Target, the mitochondrial ATP synthase gamma subunit (ATPC) of Arabidopsis thaliana: ISTQVVRNRMKSVKNIQKITKAMKMVAASKLRAVQGRAENSRGLWQPFTALLGDNPSIDVKKSVVVTLSSDKGLCGGINSTVVKVSRALYKLNAGPEKEVQFVIVGEKAKAIMFRDSKNDIVLSVTELNKNPLNYAQVSVLADDILKNVEFDALRIVYNKFHSVVAFLPTVSTVLSPEIIEKESEIGGKLGELDSYEIEGGETKGEILQNLAEFQFSCVMFNAVLENACSEMGARMSAMDSSSRNAGEMLDRLTLTYNRTRQASITTELIEIISGASALEAAK

Starting nanobody: EVQLVESGGGVVQPGRSLRLSCAASGFTFSDYAMHWVRQAPGKGLEWIGNIYYSGSTFYNPSLKSLVTISRDDSTNTLYLQMNSLRAEDTAIYYCARLPKYYSWSGKRLEFDYWGKGTLVTVSS

Computed backbone of the complex, before any changes:
């Protein structure tokens, strides 16, 4: 192998190291910008869940799985994990009289699921994180989902952020107003709502619809923020590993370069000495 | 080229029923949600309802009891069945395609293709 080939590889590896270090720093900056917001949003929907009840294992006829993924790769197993969980939910809830559909957020889950689940995807959204996230923007997306997708239970699949090295695949379930009302009639967790007088212009159904819509918007907002944090944390870890591996490869190439250069010099010196010896012998 | 062509409009007496058709071409019809929208004279656009490729339908609550949306993927045709027609149902009726895959811009999901419309007039 020539010294020029080794030198060219060293340049390429050094550039990769530089790029991955920069990507790590960008991911770290983005994580710091969003982490506090994600943590603060974790409690937004808890009072509504206490009022509306939860039953994540409830057997319903129509489930919609909202799969949250990233638009950009190089973030470890963030995207493959949510697809894996989403497919598991499909298997658990699909049947002869049961329907499961997907709403996909993010380019990466779309790309994976397009090949084998296309007929079950009812909506796919990309570039949600292109602009800084806020509640108003996520609530518009949530409203579009509610207007265009019919369900008994929505199951939001995302990676909850724990640390830069840890994320937890999580499923949050939101029930339709019809299912919530049905649970109340069976003696469910809505007993407090049934004990209040309904003010003149609104029915129990309208109140439940508004509460469920708000619950979904809050859960979506937290889930999107959590997944963004997990993406940035996973990207930091992936970039750190890649930069370190590039550094190790550069070290090995440097040794190869030096050995190749030393061998070439030694060969030239032997040829010069051999030539000089031949001239003396001819004397 | 994507094309949506509505038909079946015309003059109809109050209380009668009418079925509108929308012929789709230039795309894989079975992959898309399809919508019906109408515009009464001098009024804004009013969303009627939709149907996804899965068969799921959603309707404007004010029209829910009066309309039925269906699709036939073998003929690439979208249908709107309207019952108990009233004078206020006089409008130009459009079919529209909702993109299944879209890039978020912070704006609501919007239709990317519309038909030319078919006029329904409800009068004696």
């Amino acid at each position: 192998i020539s010294t020029q080939v080794v030198r060219n590889r060293m340049k390429s590896v050094k550039n990769i190291q530089k790029i991955t270090k920069a990507m790590k720093m960008v991911a770290a900056s983005k994580l710091r910008a969003v982490q506090g917001r994600a943590e603060n949003s974790r409690g937004l929907w808890q009072p509504f869940t206490a009022l509306l009840g939860d039953n994540p294992s409830i057997d319903v006829k129509k489930s919609v799985v909202v799969t949250l993924s990233s638009d950009k790769g190089l973030c470890g197993g963030i995207n493959s994990t949510v697809v894996k969980v989403s497919r598991a939910l499909y298997k658990l809830n699909a049947g002869p009289e049961k329907e499961v559909q997907f709403v996909i957020v993010g380019e990466k889950a779309k790309a994976i699921m397009f090949r084998d689940s296309k007929n079950d995807i009812v909506l796919s959204v990309t570039e949600l994180n292109k602009n800084p996230l806020n509640y108003a923007q996520v609530s518009v997306l949530a409203d579009d989902i509610l207007k265009n997708v019919e369900f008994d239970a929505l199951r939001i699949v995302y990676n909850k952020f724990h640390s830069v090295v840890a994320f937890l695949p999580t499923v949050s379930t939101v029930l339709s107003p019809e299912i919530i009302e049905k649970e109340s009639e069976i003696g469910g967790k809505l007993g407090e709502l049934d004990s209040y007088e309904i003010e003149g212009g609104e029915t129990k159904g309208e109140i439940l619809q508004n509460l469920a819509e708000f619950q979904f918007s809050c859960v979506m907002f937290n889930a999107v923020l959590e997944n963004a944090c997990s993406e940035m944390g996973a990207r930091m870890s992936a970039m750190d590993s890649s930069s370190r591996n590039a550094g190790e490869m550069l070290d090995r190439l440097t040794l190869t370069y030096n050995r190749t250069r030393q061998a070439s010099i030694t060969t030239e010196l032997i040829e010069i000495i051999s030539g000089a010896s031949a001239l003396e012998a001819a004397k | 080229e994507v094309q949506l062509v509505e038909s079946g409009g015309g003059v109809v007496q109050p209380g009668r029923s009418l079925r509108l058709s929308c012929a789709a071409s230039g795309f894989t019809f079975s992959d898309y949600a399809m919508h019906w929208v109408r515009q009464a004279p001098g009024k804004g656009l009013e969303w009627i309802g939709n149907i996804y490729y899965s068969g799921s339908t959603f309707y404007n609550p004010s029209l829910k009891s009066l309309v039925t949306i269906s699709r036939d993927d073998s003929t690439n045709t979208l249908y709107l069945q309207m019952n108990s027609l009233r004078a206020e149902d006089t409008a130009i009726y459009y079919c529209a395609r909702l993109p299944k895959y879209y890039s978020w811009s912070g704006k609501r999901l919007e239709f990317d293709y519309w038909g030319k419309g078919t006029l329904v007039t409800v009068s004696s």

The site centred on a target strand, Leu123 to Thr126, and a neighbouring helix bearing Val140, Leu141, Asp144, Lys147 and Asn148. The nanobody's CDR3 loop paired with the strand through backbone hydrogen bonds from Lys100, Tyr102 and Trp104, while its CDR2 tyrosines lay against target Val122 and nearby residues. Both chains are numbered sequentially, without an antibody scheme.

All structures and outcomes here come from a prediction model and its scoring of the interface, with no experimental confirmation. Each mutant was built on the best design so far, called the reference, and compared with it.

## Mutant 1: S105G+K107S+E110S

This CDR3 triple mutant was inferior by the score, so the starting design remained the reference. None of the three original residues had a steady target contact, yet the mutant could not be placed reliably on the target. Glycine next to binder Trp104 may have loosened the loop, but the contacts offer no explanation and no substitution was isolated.

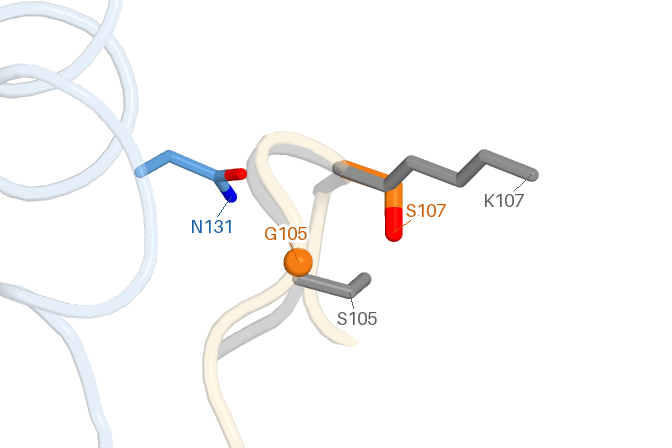
S105G and K107S near target Asn131, with old side chains in gray, new ones in orange and target residues in blue. Only one of the repeated predictions is pictured each time, with dashes for its possible hydrogen bonds; the text counts only contacts that most of the models share.

## Mutant 2: Y53H+K107T+E110S

With Y53H+K107T+E110S, the modelled interface deteriorated sharply, and the mutant was dropped. Binder Tyr53 in CDR2 had rested against target Asn119, Ile121 and Val122 and hydrogen-bonded to the Ile121 backbone. The smaller histidine might not reproduce that fit, although three substitutions and an uncertain pose leave the cause open.

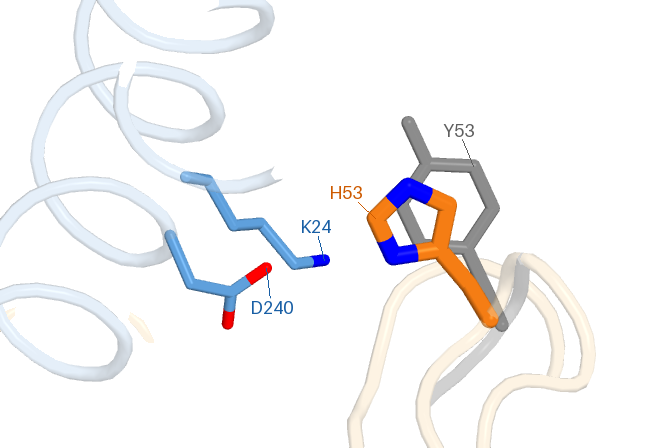
Y53H with target Lys24 and Asp240, the old binder superimposed on the new pose.

## Mutant 3: A33T+E110S

A33T+E110S was predicted to stabilize the complex and became the reference. Neither position, one in CDR1 and one in CDR3, touched the target consistently before or after. Elsewhere, binder Tyr53 gained packing and a hydrogen bond with target Gln101, while binder Arg108 lost its salt bridge to target Asp144.

This suggests an indirect adjustment in how the loops sat. E110S had also appeared in both earlier mutants, a reminder that a combined result says little about any one substitution.

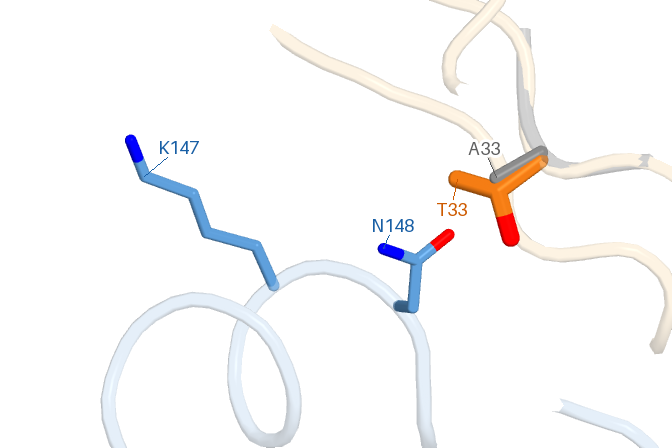
A33T beside target Lys147 and Asn148, with the old binder overlaid on the new pose.

## Mutant 4: T33S+L98F+K107T

The score was essentially unchanged by T33S+L98F+K107T, and the reference stood. Binder Ser33 formed a hydrogen bond with target Asn148. In CDR3, Leu98 had touched only Asn148, whereas Phe98 also reached target Leu123 and Asp144. Binder His35 and Trp47 joined the interface too.

Losses may have offset these gains: binder Lys100 gave up contacts with target Ile121 and Val122, and binder Trp104 with target Gln137.

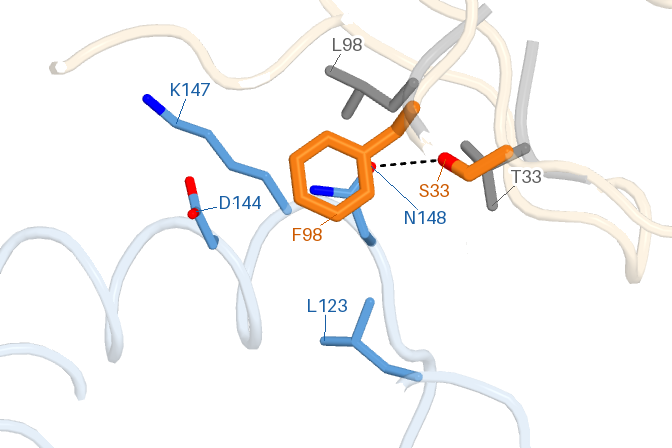
L98F and T33S with target Leu123, Asp144, Lys147 and Asn148.

## Mutant 5: L98F+K107T

The modelled interface improved with L98F+K107T, and both substitutions were carried forward. Phe98 again spanned target Leu123 on the strand and Asp144 and Asn148 on the helix, a gap that a broad ring plausibly fills better than leucine. Binder Lys107 had only grazed target Val140 and Asp144, and Thr107 just brushed Val140.

Binder His35 gained a hydrogen bond to target Asn148, framework Trp47 settled against target Lys147, and binder Asn50 bonded to that lysine's backbone. The bond from binder Lys100 to target Ile121 was lost. The contacts point toward Phe98, though it was not tested alone. Mutant 4 differed only in having Ser33, so threonine appeared preferable in this setting.

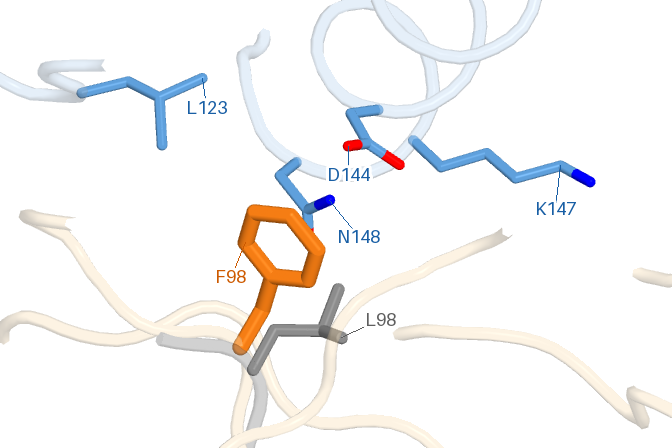
L98F among target Leu123, Asp144, Lys147 and Asn148.

## Mutant 6: Y113V

Y113V made no appreciable difference to the score and was not kept. Neither tyrosine nor valine at this position, at the end of CDR3, held a contact with the target, which probably explains why the ring was dispensable.

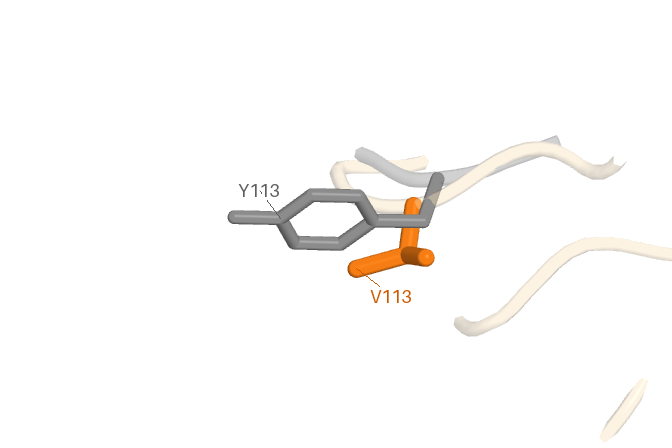
Y113V, with no target residue near enough to draw.

## Mutant 7: Y32H+T33S+Y113V

This combination scored about level with the reference, which stayed in place. Binder positions 32 and 113 had no steady target contacts in either form. Thr33 by now lay against target Asn148 and hydrogen-bonded to its backbone, and serine, which keeps the hydroxyl, did both as well.

Binder Lys100 regained its bond to target Ile121, and binder Leu109 touched target Asp144, without a net benefit. Any advantage of threonine over serine thus seemed to depend on context.

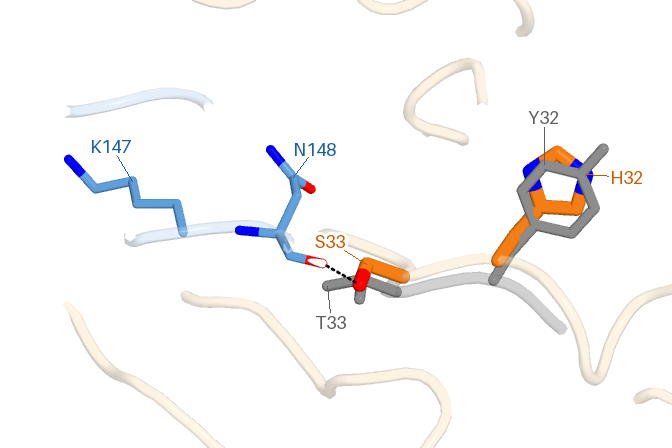
T33S and Y32H near target Lys147 and Asn148.

## Mutant 8: T33A+F98L+T107P

T33A+F98L+T107P was predicted to destabilize the complex severely and was discarded. It removed the hydroxyl that bonded to target Asn148 and the ring that bridged strand and helix, and no dependable pose emerged. Since the starting design had accommodated Ala33 and Leu98, proline's constraint on the CDR3 backbone may also have contributed.

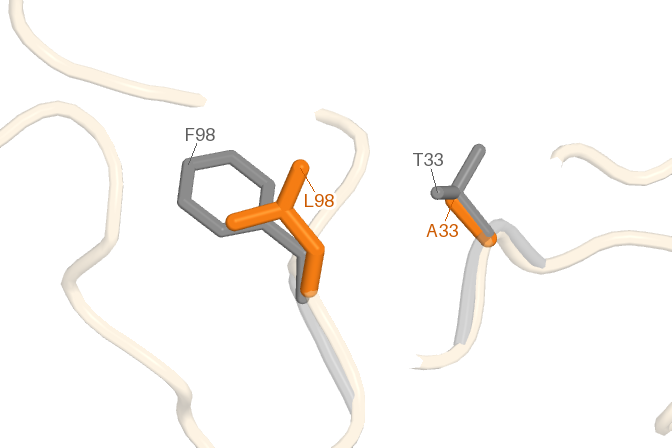
F98L and T33A, with the old binder superimposed on the new pose and no target residue close enough to show.

## Mutant 9: S30D+L109E

S30D+L109E was superior by the score and became the reference. Neither position had a steady target contact before or after, so direct contacts do not explain the gain. Two added negative charges could complement target lysines such as Lys118 and Lys147 at a distance, but the site also carries acidic residues, making that inference tentative.

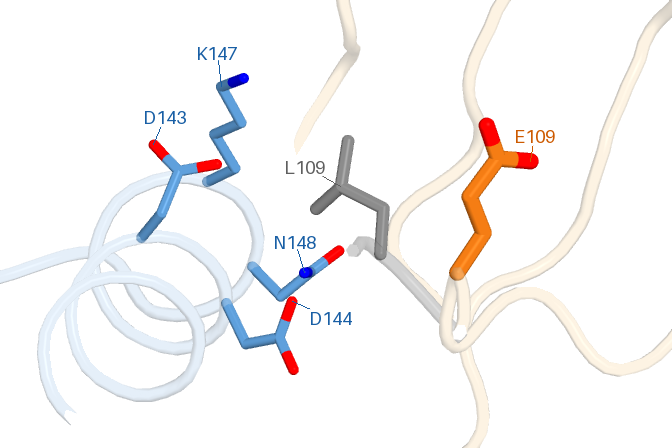
L109E with target Asp143, Asp144, Lys147 and Asn148.

## Mutant 10: N50E+Y53F

The CDR2 pair N50E+Y53F was far inferior by the score and was set aside. Binder Asn50 had hydrogen-bonded to the backbone of target Lys147, and binder Tyr53 to target Gln101. Glutamate lacks asparagine's hydrogen-bond donor and adds a charge, while phenylalanine lacks tyrosine's hydroxyl. Either change could have mattered, but the mutant's placement was too uncertain to tell.

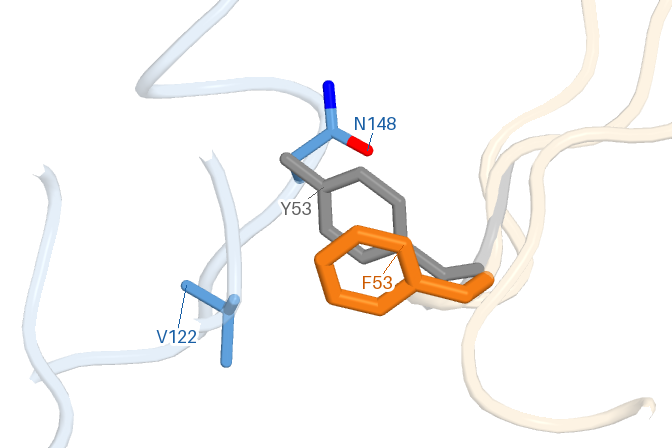
Y53F with target Val122 and Asn148, the old binder overlaid on the new pose.

## Mutant 11: Y53R

With Y53R, the modelled interface held about steady, and tyrosine was retained. Arginine only skimmed target Gln101 and Val122, giving up tyrosine's hydrogen bond and packing with Gln101. That bond therefore appeared dispensable, which shifts suspicion in mutant 10 toward N50E without proving it responsible.

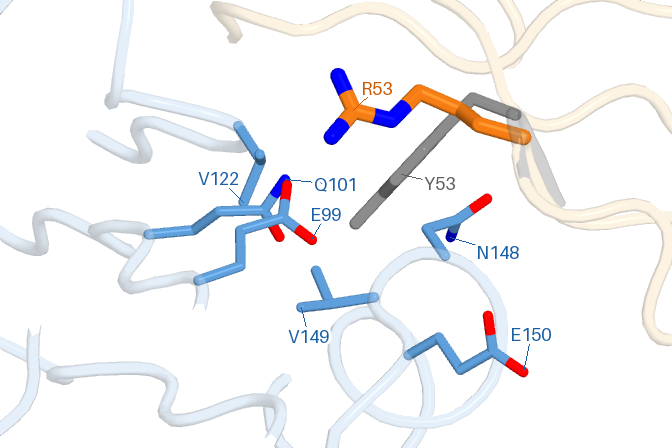
Y53R among target Glu99, Gln101, Val122, Asn148, Val149 and Glu150.

## Mutant 12: D30S+Y53H

A slight destabilization was predicted for D30S+Y53H, leaving the reference unchanged. Histidine kept only a glancing contact with target Gln101, and binder position 30 still had no steady partner. Because arginine had lost the same hydrogen bond without penalty, the small decline may reflect histidine itself or the removal of Asp30's charge.

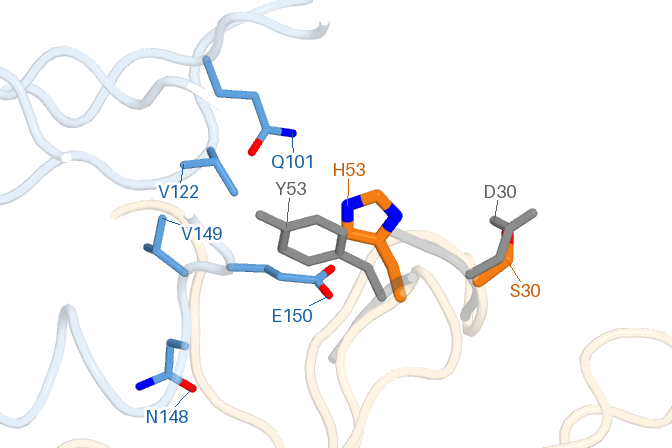
Y53H and D30S with target Gln101, Val122, Asn148, Val149 and Glu150.

## Mutant 13: D30S+F98I+E109L

The modelled interface deteriorated with D30S+F98I+E109L, and the mutant was not adopted. Like leucine before it, Ile98 reached target Asn148 but missed Leu123 and Asp144. Binder Trp104 also lost contact with target Gln137.

New interactions, including a backbone hydrogen bond from binder Leu109 to target Asp144 and bonds from binder Tyr53 to target Lys62 and Glu99, did not compensate. The result fits a preference for a ring at 98, although both acidic substitutions from mutant 9 were also undone.

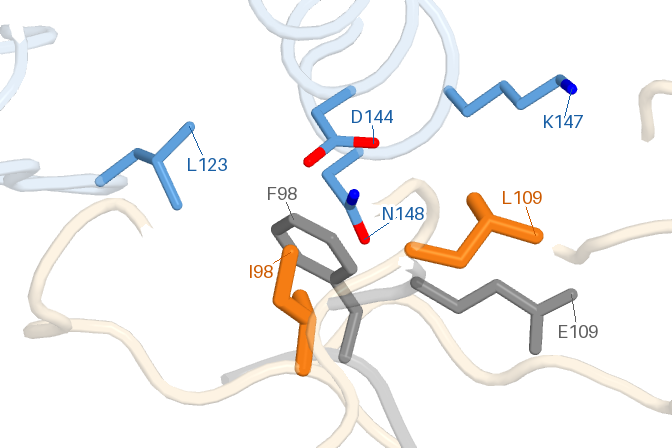
F98I and E109L beside target Leu123, Asp144, Lys147 and Asn148.

## Mutant 14: Y102M

Y102M alone was predicted to destabilize the complex greatly, and it was rejected. Binder Tyr102 had covered target Leu123 and Val125, hydrogen-bonded to Asp144, and paired its backbone with Ser124 and Thr126. With methionine, no reliable pose was found. Methionine can form the same backbone bonds, so the ring and hydroxyl probably helped hold CDR3 against the strand.

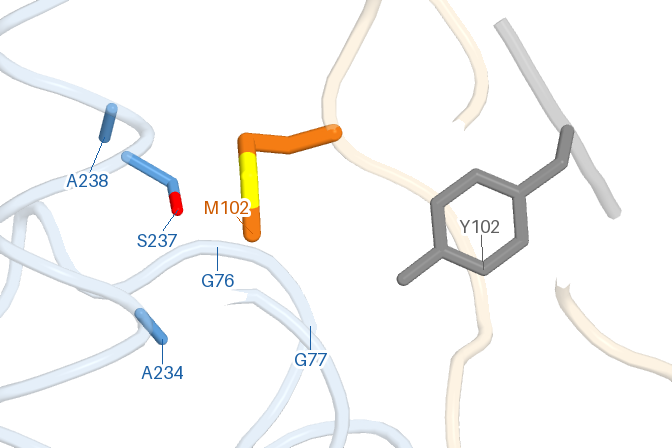
Y102M with target Gly76, Gly77, Ala234, Ser237 and Ala238, the old binder superimposed on the new pose.

## What the predictions favor

The best design was mutant 9, carrying S30D+A33T+L98F+K107T+L109E+E110S. It was far superior to the start by the score, and its interface was predicted with confidence.

Final sequence: EVQLVESGGGVVQPGRSLRLSCAASGFTFDDYTMHWVRQAPGKGLEWIGNIYYSGSTFYNPSLKSLVTISRDDSTNTLYLQMNSLRAEDTAIYYCARFPKYYSWSGTRESFDYWGKGTLVTVSS

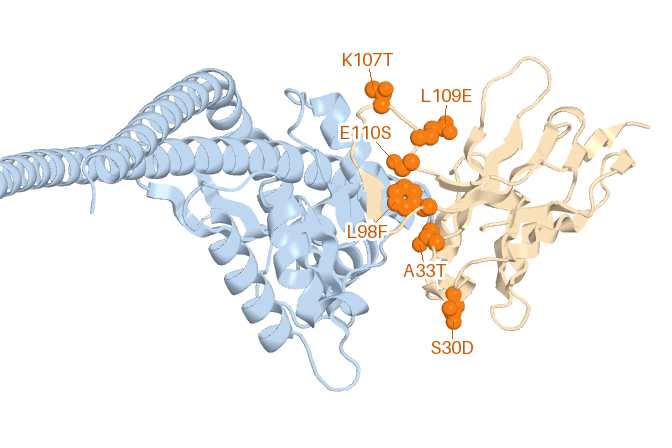
The whole final complex, with the target in pale blue, the binder in pale orange and side chains that differ from the start as orange spheres.

The predictions favor a CDR3 whose backbone, at positions 100, 102 and 104, pairs with target Ser124 and Thr126 while aromatic side chains cover the surface between strand and helix. Tyrosine at 102 has the clearest support. Phenylalanine at 98 reached further than leucine or isoleucine, and Trp104, though never varied, covered a hydrophobic patch of target Val125, Leu128, Val140 and Leu141.

Around target Lys147 and Asn148, the favored binder offers neutral hydrogen-bonding groups: a small hydroxyl residue at 33, His35 and Asn50, flanked by aromatic Trp47, Tyr52 and Phe58. Binder position 53 tolerated arginine and 113 tolerated valine, while acidic residues at 30 and 109 helped as a pair.

The change most clearly to avoid is replacing Tyr102 with a flexible, nonaromatic side chain such as methionine. Glutamate at 50, glycine at 105 and proline at 107 also warrant caution, although each was seen only alongside other substitutions.